# Designing a minibinder for a Bradyrhizobium substrate-binding protein

The target was a transporter substrate-binding domain-containing protein from an unclassified Bradyrhizobium.

Target sequence: MVSAIHDGQVDFTVTNATPARANEVTFSQPVLAIELGYLVPANSPIGKIEDIDRPGVKIGVTKGSTSERTLPAKFRSATIVPAESVKVAINMFGRGEIDLYATNKPTLFEMSDQMPGARILDGNWGAEHMAIAIPKGREDALPLLNRFVTDEQSSGALDTIQQQAGLRGATKATRE

Starting binder: FDAFLARRLRLFRRIARRWAREDGDPEAERRPVRILTPPWFARQIAEYGRRNGVRIDLEPGSDRGLVRVLLH

All structures and binding effects described here were computed, not measured.

## Trial 1

The binder received glycine in place of Phe12, in helix 1, and tyrosine in place of Leu36, in strand 1. The phenylalanine had rested against target Phe12 and Ile132, the leucine against target Val10 and Thr13. With these swaps, predicted binding weakened. Tyr36 additionally reached target Met1 and Ala4, but Gly12 only grazed the target. Glycine probably left a hydrophobic gap, and it also tends to destabilize helices.

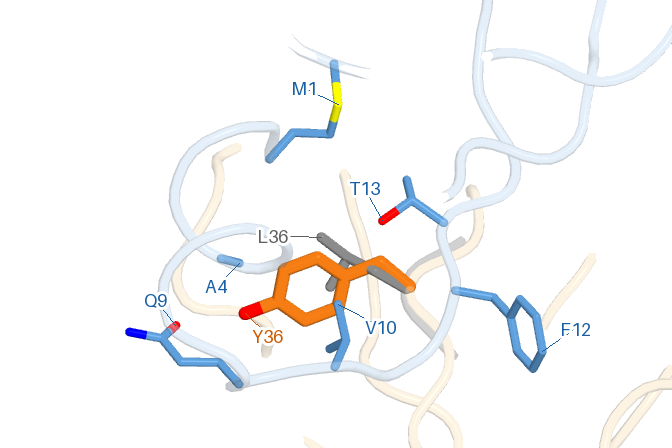
Tyrosine in place of Leu36 near target Met1, Ala4, Val10 and Thr13, with the old side chain gray, the new one orange and target residues blue. The close-ups each come from a single predicted structure, whose polar contacts are dashed; the text goes by what most predictions agree on, which may be fewer bonds.

## Trial 2

Leucine went in place of binder Phe4, which lay against target Glu152, Leu158 and Ile161, and glutamate in place of Arg64, a loop residue with no lasting contact. Set against the starting binder, the variant was predicted to be superior and became the working design. Neither new residue engaged much, although binder Trp40 gained target Met130 and binder Tyr48 gained target Ile161. The swapped residues' own contacts did not explain the improvement.

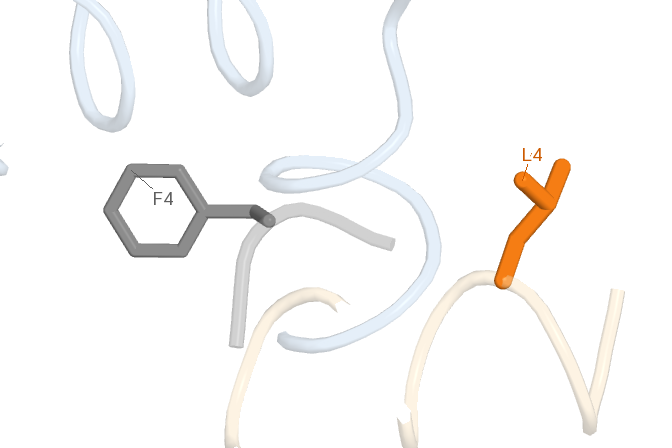
Leucine in place of Phe4, with the old binder overlaid on the new pose and no target residue close enough to draw.

## Trial 3

The binder took arginine in place of Trp19, threonine in place of Arg34 and proline in place of Arg51. Trp19 had nestled among target Phe12, Ile134, Pro135, Arg138 and Ala141. Arg34 had formed a salt bridge with target Asp11, and Arg51 had hydrogen-bonded to target Gln164. Introducing these swaps greatly decreased predicted affinity. Arg19 offered only a salt bridge to target Asp140, Thr34 lost its bridge, and Pro51 made no contact. Losing the indole or putting proline into helix 3 could each have been costly.

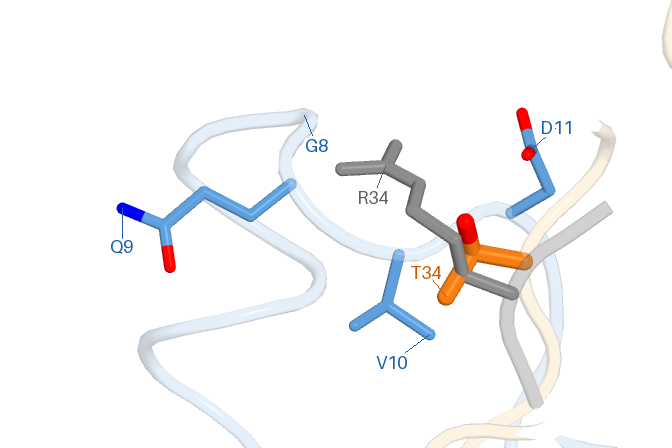
Threonine in place of Arg34 beside target Gly8, Gln9, Val10 and Asp11.

## Trial 4

In binder helix 3, histidine went in place of Glu47 and lysine in place of Arg51, which had touched target Ala165 and Gln164, respectively. The variant was predicted to bind less strongly than the working design. Neither newcomer held on to the target, so this helix may have lost some support, though the swaps could not be separated.

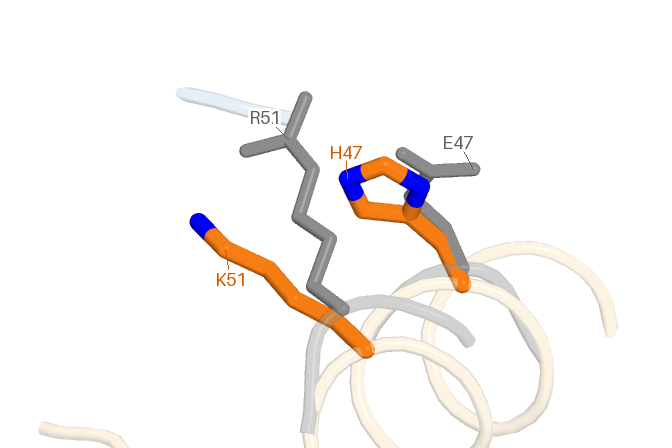
Histidine in place of Glu47 and lysine in place of Arg51, with the old binder overlaid on the new pose and no target residue in range.

## Trial 5

The swaps were histidine in place of binder Phe12, which now touched target Phe12, Ile132, Leu145 and Phe148, and methionine in place of Arg34, the partner of target Asp11. Modelled in complex, the variant appeared a far weaker binder. His12 no longer reached target Leu145 or Phe148, and Met34 gave up the salt bridge. A smaller, polar ring probably suited that greasy patch poorly.

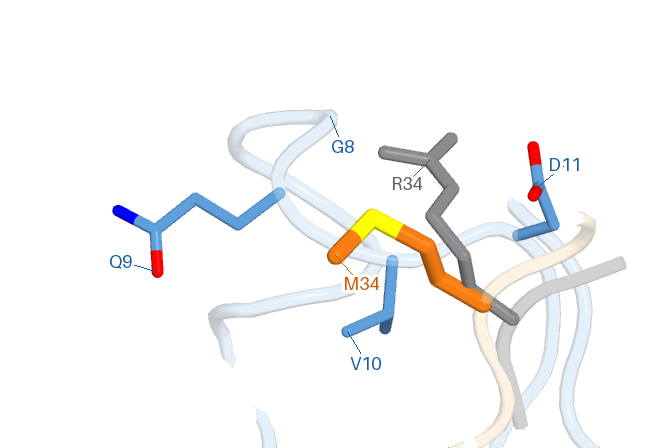
Methionine in place of Arg34 beside target Gly8, Gln9, Val10 and Asp11.

## Trial 6

The binder received serine in place of Arg34, proline in place of Arg43, alanine in place of Ser62 and lysine in place of Asp63. The arginines had bridged to target Asp11 and Glu110, Ser62 had brushed target Ala4, and Asp63 had hydrogen-bonded to target Met1. The predicted consequence for complex formation was a loss. Both salt bridges and that hydrogen bond vanished, and proline may have strained helix 3, so no single cause stood out.

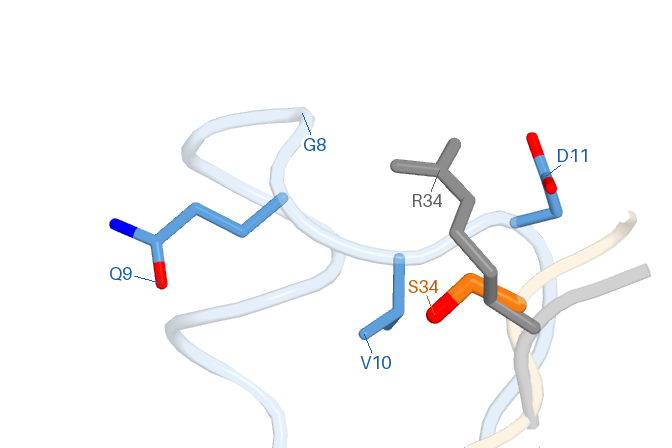
Serine in place of Arg34 beside target Gly8, Gln9, Val10 and Asp11.

## Trial 7

Arginine in place of binder Trp19 and threonine in place of Arg34 returned without the proline, again altering the residues that met target Ile134 and Asp11. With this pair, predicted binding weakened sharply. Arg19 hydrogen-bonded to the backbone of target Arg138, but sat near its like charge and lost the tryptophan's hydrophobic contacts. The proline of trial 3 was evidently not needed for a large drop.

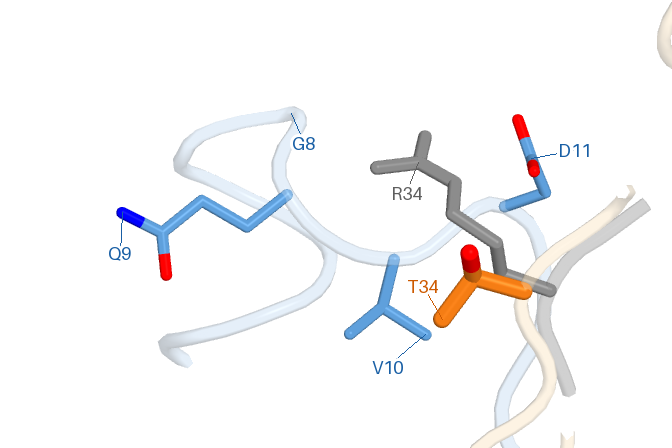
Threonine in place of Arg34, shown with target Gly8 through Asp11.

## Trial 8

The binder took methionine in place of Phe1, arginine in place of Glu22 and threonine in place of Arg34. Phe1 had no stable contact, Glu22 bridged to target Arg138 while lying near target Asp140, and Arg34 bridged to target Asp11. The variant's predicted binding was about level with the working design, which was retained. Met1 stayed free, and Arg22 exchanged the attractive and repulsive partners. Thr34 preserved the backbone hydrogen bonds to target Asp11 and Phe12. Its tolerance here pointed to losing Trp19 as the main problem in trials 3 and 7.

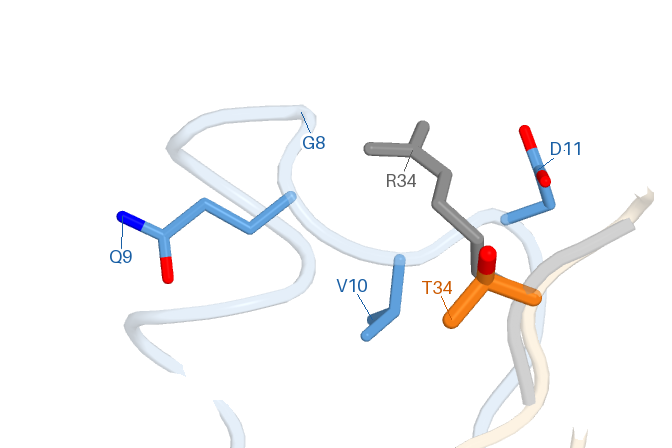
Threonine in place of Arg34 alongside target Gly8, Gln9, Val10 and Asp11.

## Trial 9

Alanine went in place of binder Leu11, which touched target Leu144 and Phe148, and lysine in place of Phe41, which touched target Val14 and Leu32. Introducing them decreased predicted affinity. Ala11 reached only target Phe148, and Lys41 disengaged. Both swaps removed nonpolar bulk from hydrophobic sites, and either could have been responsible.

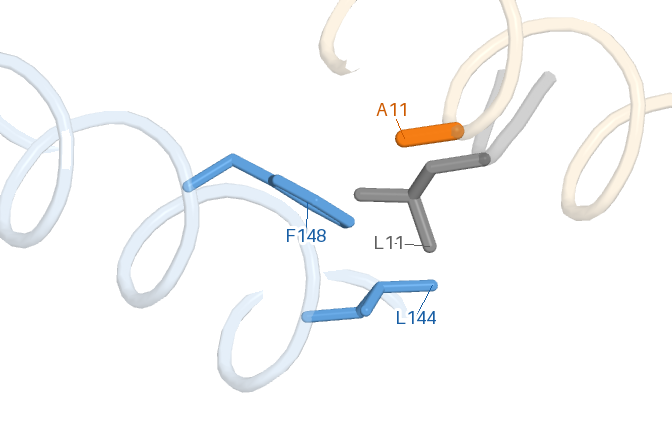
Alanine in place of Leu11 near target Leu144 and Phe148.

## Trial 10

The binder received lysine in place of Leu5, phenylalanine in place of Arg51 and aspartate in place of Glu64. Leu5 and Glu64 had only skimmed target Ile161 and Glu84, while Arg51 hydrogen-bonded to the backbone of target Gln164. The variant was predicted to bind about as strongly as the working design and was not kept. The new residues made faint contacts at most, suggesting that Arg51's hydrogen bond was dispensable and did not alone explain trial 4.

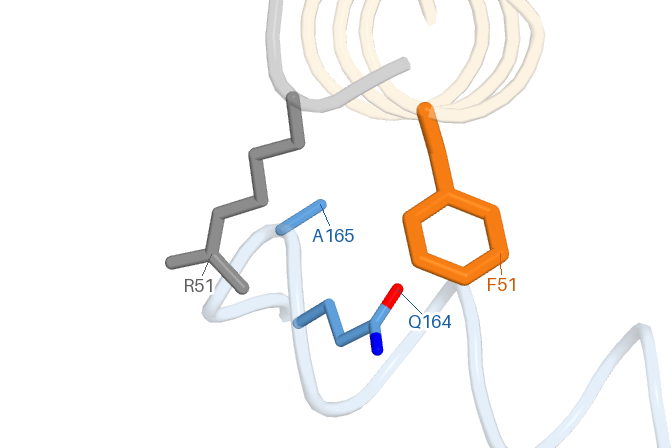
Phenylalanine in place of Arg51 near target Gln164 and Ala165.

## Trial 11

The swaps were methionine in place of binder Leu36, isoleucine in place of Trp40 and leucine in place of Gln44. Leu36 had touched target Met1, Val10 and Thr13. Trp40 had spanned target Leu32, Ile34, Pro106, Met130 and Leu167, and Gln44 had met target Gln162, Ala165 and Leu167. In the modelled complex, the variant seemed much the same as a binder, and the working design stood. Met36 kept the strand pairing, Ile40 retained target Pro106 and Leu167, and Leu44 added target Ile161. These sites apparently accepted other nonpolar shapes, though gains may have offset losses.

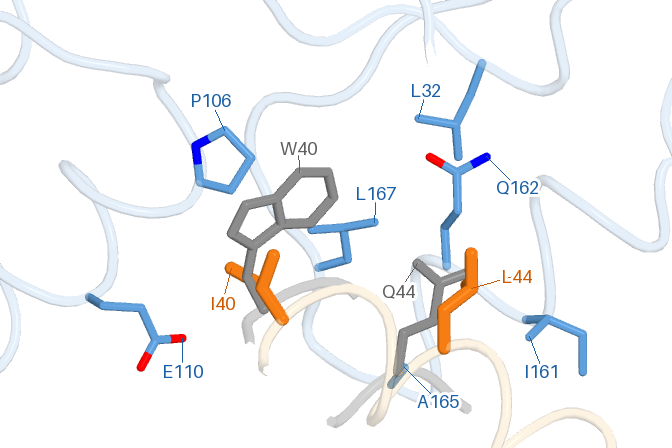
Isoleucine in place of Trp40 and leucine in place of Gln44 near target Leu32, Pro106, Ile161 and Leu167.

## Trial 12

The binder took threonine in place of Arg34 and isoleucine in place of Leu36, both paired with the target strand around Phe12, plus glutamine in place of Tyr48, which touched target Ile161. The predicted consequence was a large loss of binding. The strand pairing survived, but Gln48 merely grazed target Ala165. Since Thr34 had been tolerated before, suspicion fell on the missing aromatic ring or the branched Ile36.

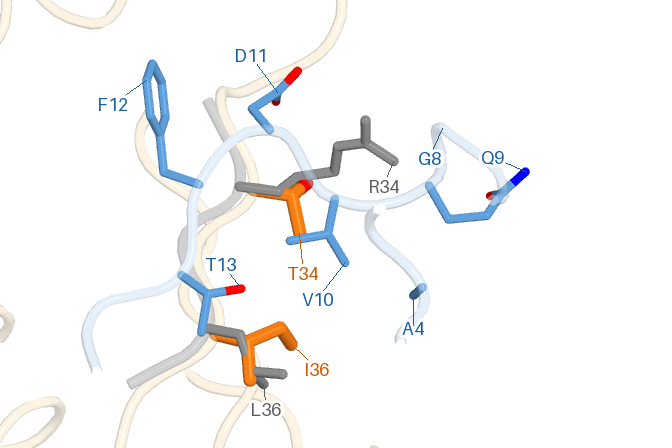
Threonine in place of Arg34 and isoleucine in place of Leu36 along target Gly8 through Thr13.

## Trial 13

Phenylalanine went in place of binder Ile15, valine in place of Thr37 and serine in place of Asp63. Ile15 had sat among target Phe12, Ala141, Leu144 and Leu145, Thr37 against target Val14, and Asp63 by target Met1. With these swaps, predicted binding held roughly steady, and none was kept. The pose shifted, Phe15 traded target Ala141 for Phe148, Val37 stayed on target Val14, and Ser63 let go. The larger hydrophobe seemed to fit through repositioning.

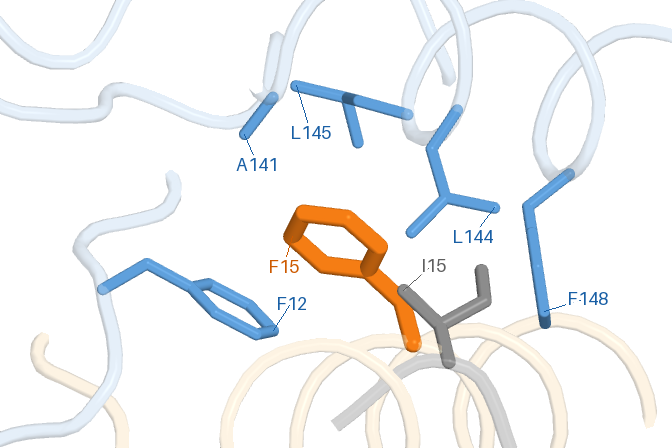
Phenylalanine in place of Ile15 near target Phe12, Leu144, Leu145 and Phe148, with the old binder overlaid on the new pose.

## Trial 14

The binder received isoleucine in place of Phe12, isoleucine in place of Thr37 and lysine in place of Glu64. These had touched, in order, the patch around target Ile132, target Val14 and, faintly, target Glu84. Against the working design, predicted binding was far inferior. Ile37 kept its partner and Lys64 had none, while Ile12 lost target Ile132 and Leu145. Being hydrophobic was probably not enough at position 12 without the ring's reach.

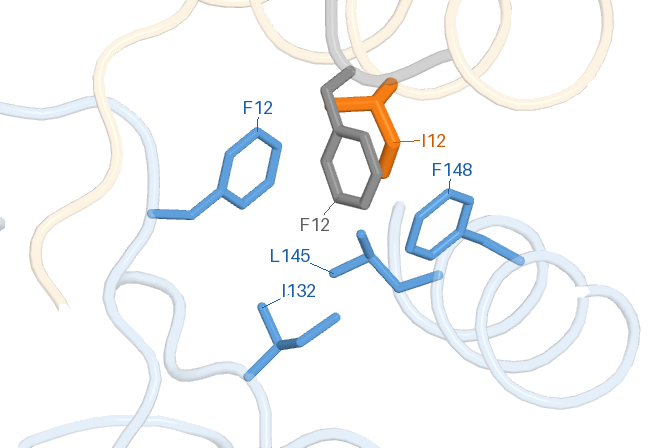
Isoleucine in place of Phe12 near target Phe12, Ile132, Leu145 and Phe148.

## Trial 15

Binder helix 1 took phenylalanine in place of Leu5, leucine in place of Arg8 and arginine in place of Glu22. Leu5 had skimmed target Ile161, Arg8 had touched target Phe148 and bridged to Glu152, and Glu22 had bridged to target Arg138. Introducing these swaps increased predicted affinity, and the variant became the working design. Phe5 had no lasting contact, Leu8 lay against target Phe148, and Arg22 bridged to target Asp140. Binder Leu4 also engaged target Glu152 and Leu158. The helix may have seated better, though no swap could be credited alone.

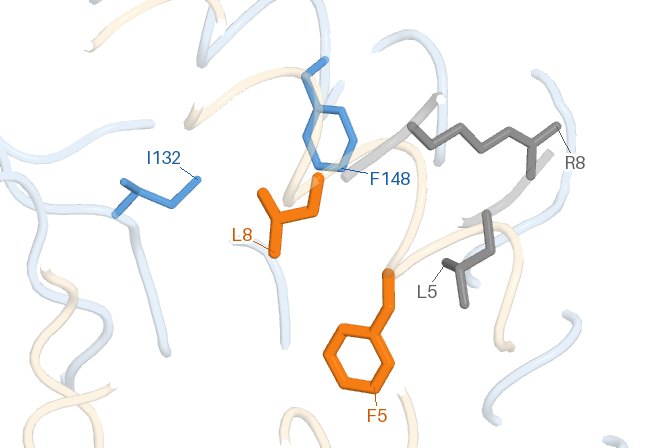
Leucine in place of Arg8 and phenylalanine in place of Leu5, with target Ile132 and Phe148 drawn and the old binder overlaid on the new pose.

## Trial 16

The swaps were glutamine in place of binder Leu11, leucine in place of Phe12, isoleucine in place of Thr37 and serine in place of Asp63. Leu11 had covered target Leu144, Leu145 and Phe148, and binder Phe12 had met target Phe12 and Ile132. Thr37 had touched target Val14, and Asp63 target Ser3. The variant was predicted to bind less strongly than the working design. Ile37 held its contact and Ser63 did not, while Gln11 nearly disengaged and Leu12 lost target Ile132. Eroding helix 1's hydrophobic face was the likeliest cause.

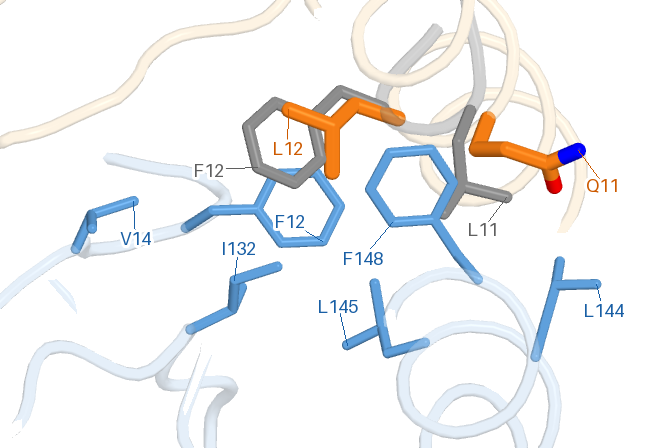
Leucine in place of Phe12 and glutamine in place of Leu11 near target Phe12, Ile132, Leu145 and Phe148.

## Trial 17

The binder took tryptophan in place of Phe1, arginine in place of Leu4, histidine in place of Arg34 and tyrosine in place of Ile35. Phe1 and Leu4 had both touched target Ile161, Arg34 had bridged to target Asp11, and Ile35 had rested on target Phe12. Modelled in complex, the variant appeared a much weaker binder. Trp1 reached target Leu32, Tyr35 added target Val14, and His34 lost the bridge. Arg4 formed salt bridges with target Glu152 and Asp159 but abandoned Leu158 and Ile161. Lost hydrophobic cover or crowding by the larger rings may have outweighed the new contacts.

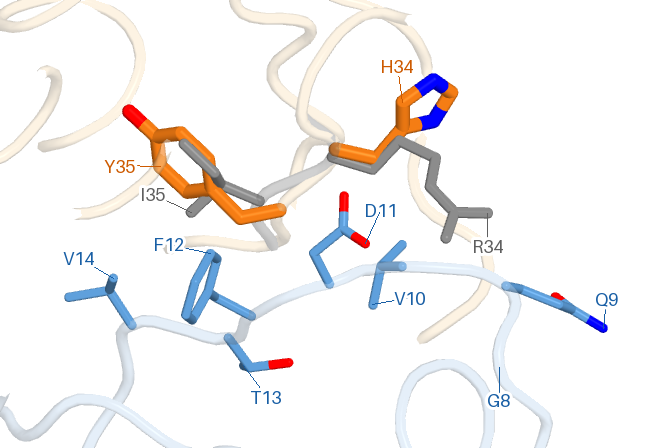
Histidine in place of Arg34 and tyrosine in place of Ile35 along target Gly8 through Val14.

## Trial 18

The binder received methionine in place of Phe1, phenylalanine in place of Leu4, threonine in place of Arg34 and asparagine in place of Arg43. Phe1 had touched target Ile161, Gly166 and Leu167, and Leu4 target Glu152, Leu158 and Ile161. The arginines had bridged to target Asp11 and Glu110. The predicted consequence for complex formation was a gain, and the swaps were kept. Met1 met target Gln164 and Leu167, and the restored Phe4 reached target Val31 and Phe148. Asn43 hydrogen-bonded to target Glu110, Thr34 kept the strand pairing, and binder Thr37 added a hydrogen bond to target Val14. Closer fit plausibly outweighed the lost salt bridges, although trial 2 showed that Phe4's value could depend on context.

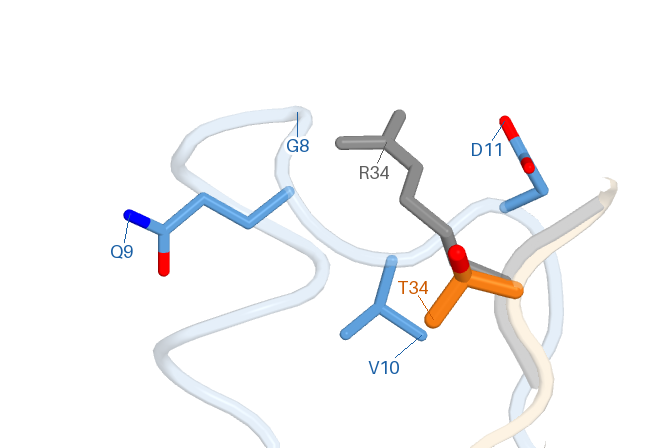
Threonine in place of Arg34 next to target Gly8, Gln9, Val10 and Asp11.

## What the predictions favored

The trial 18 variant was the best overall, with a confidently modelled interface and predicted binding far better than the start. It differed from the starting binder at Met1, Phe5, Leu8, Arg22, Thr34, Asn43 and Glu64.

Final binder: MDAFFARLLRLFRRIARRWARRDGDPEAERRPVTILTPPWFANQIAEYGRRNGVRIDLEPGSDEGLVRVLLH

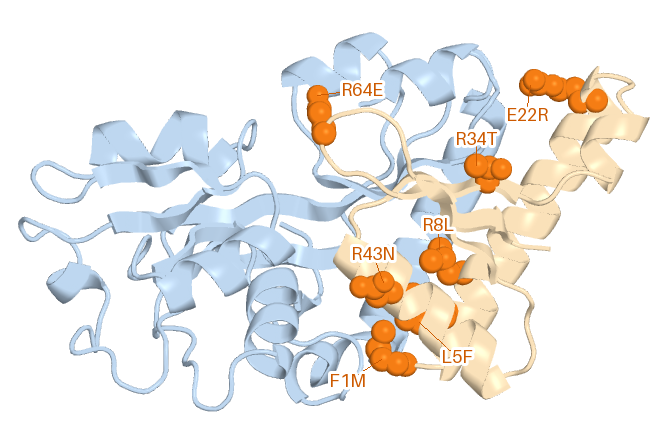
The whole final complex, with the target pale blue, the binder pale orange and side chains differing from the start as orange spheres.

The predictions favored a hydrophobic face on binder helix 1: Leu11, Phe12 and a bulky nonpolar residue at 15 against target Phe12, Ile132, Leu144, Leu145 and Phe148, with Trp19 beside target Ile134. The best design extended this face with Phe4 and Leu8, and placed Arg22 and Asp23 opposite target Asp140 and Arg138.

They also favored pairing binder residues 34 to 36 with the backbone of target Asp11 to Val14, where the Arg34 salt bridge proved optional. In helix 3, nonpolar residues at binder positions 40 and 41 suited target Pro106 and Val14, with a polar partner at 43 for target Glu110.

Although swaps were always tested in groups, predicted binding fell in every variant that replaced binder Leu11, Phe12 or Trp19, or put proline in helix 3. The predictions therefore argued against those changes, and against trading hydrophobic contact for a new salt bridge.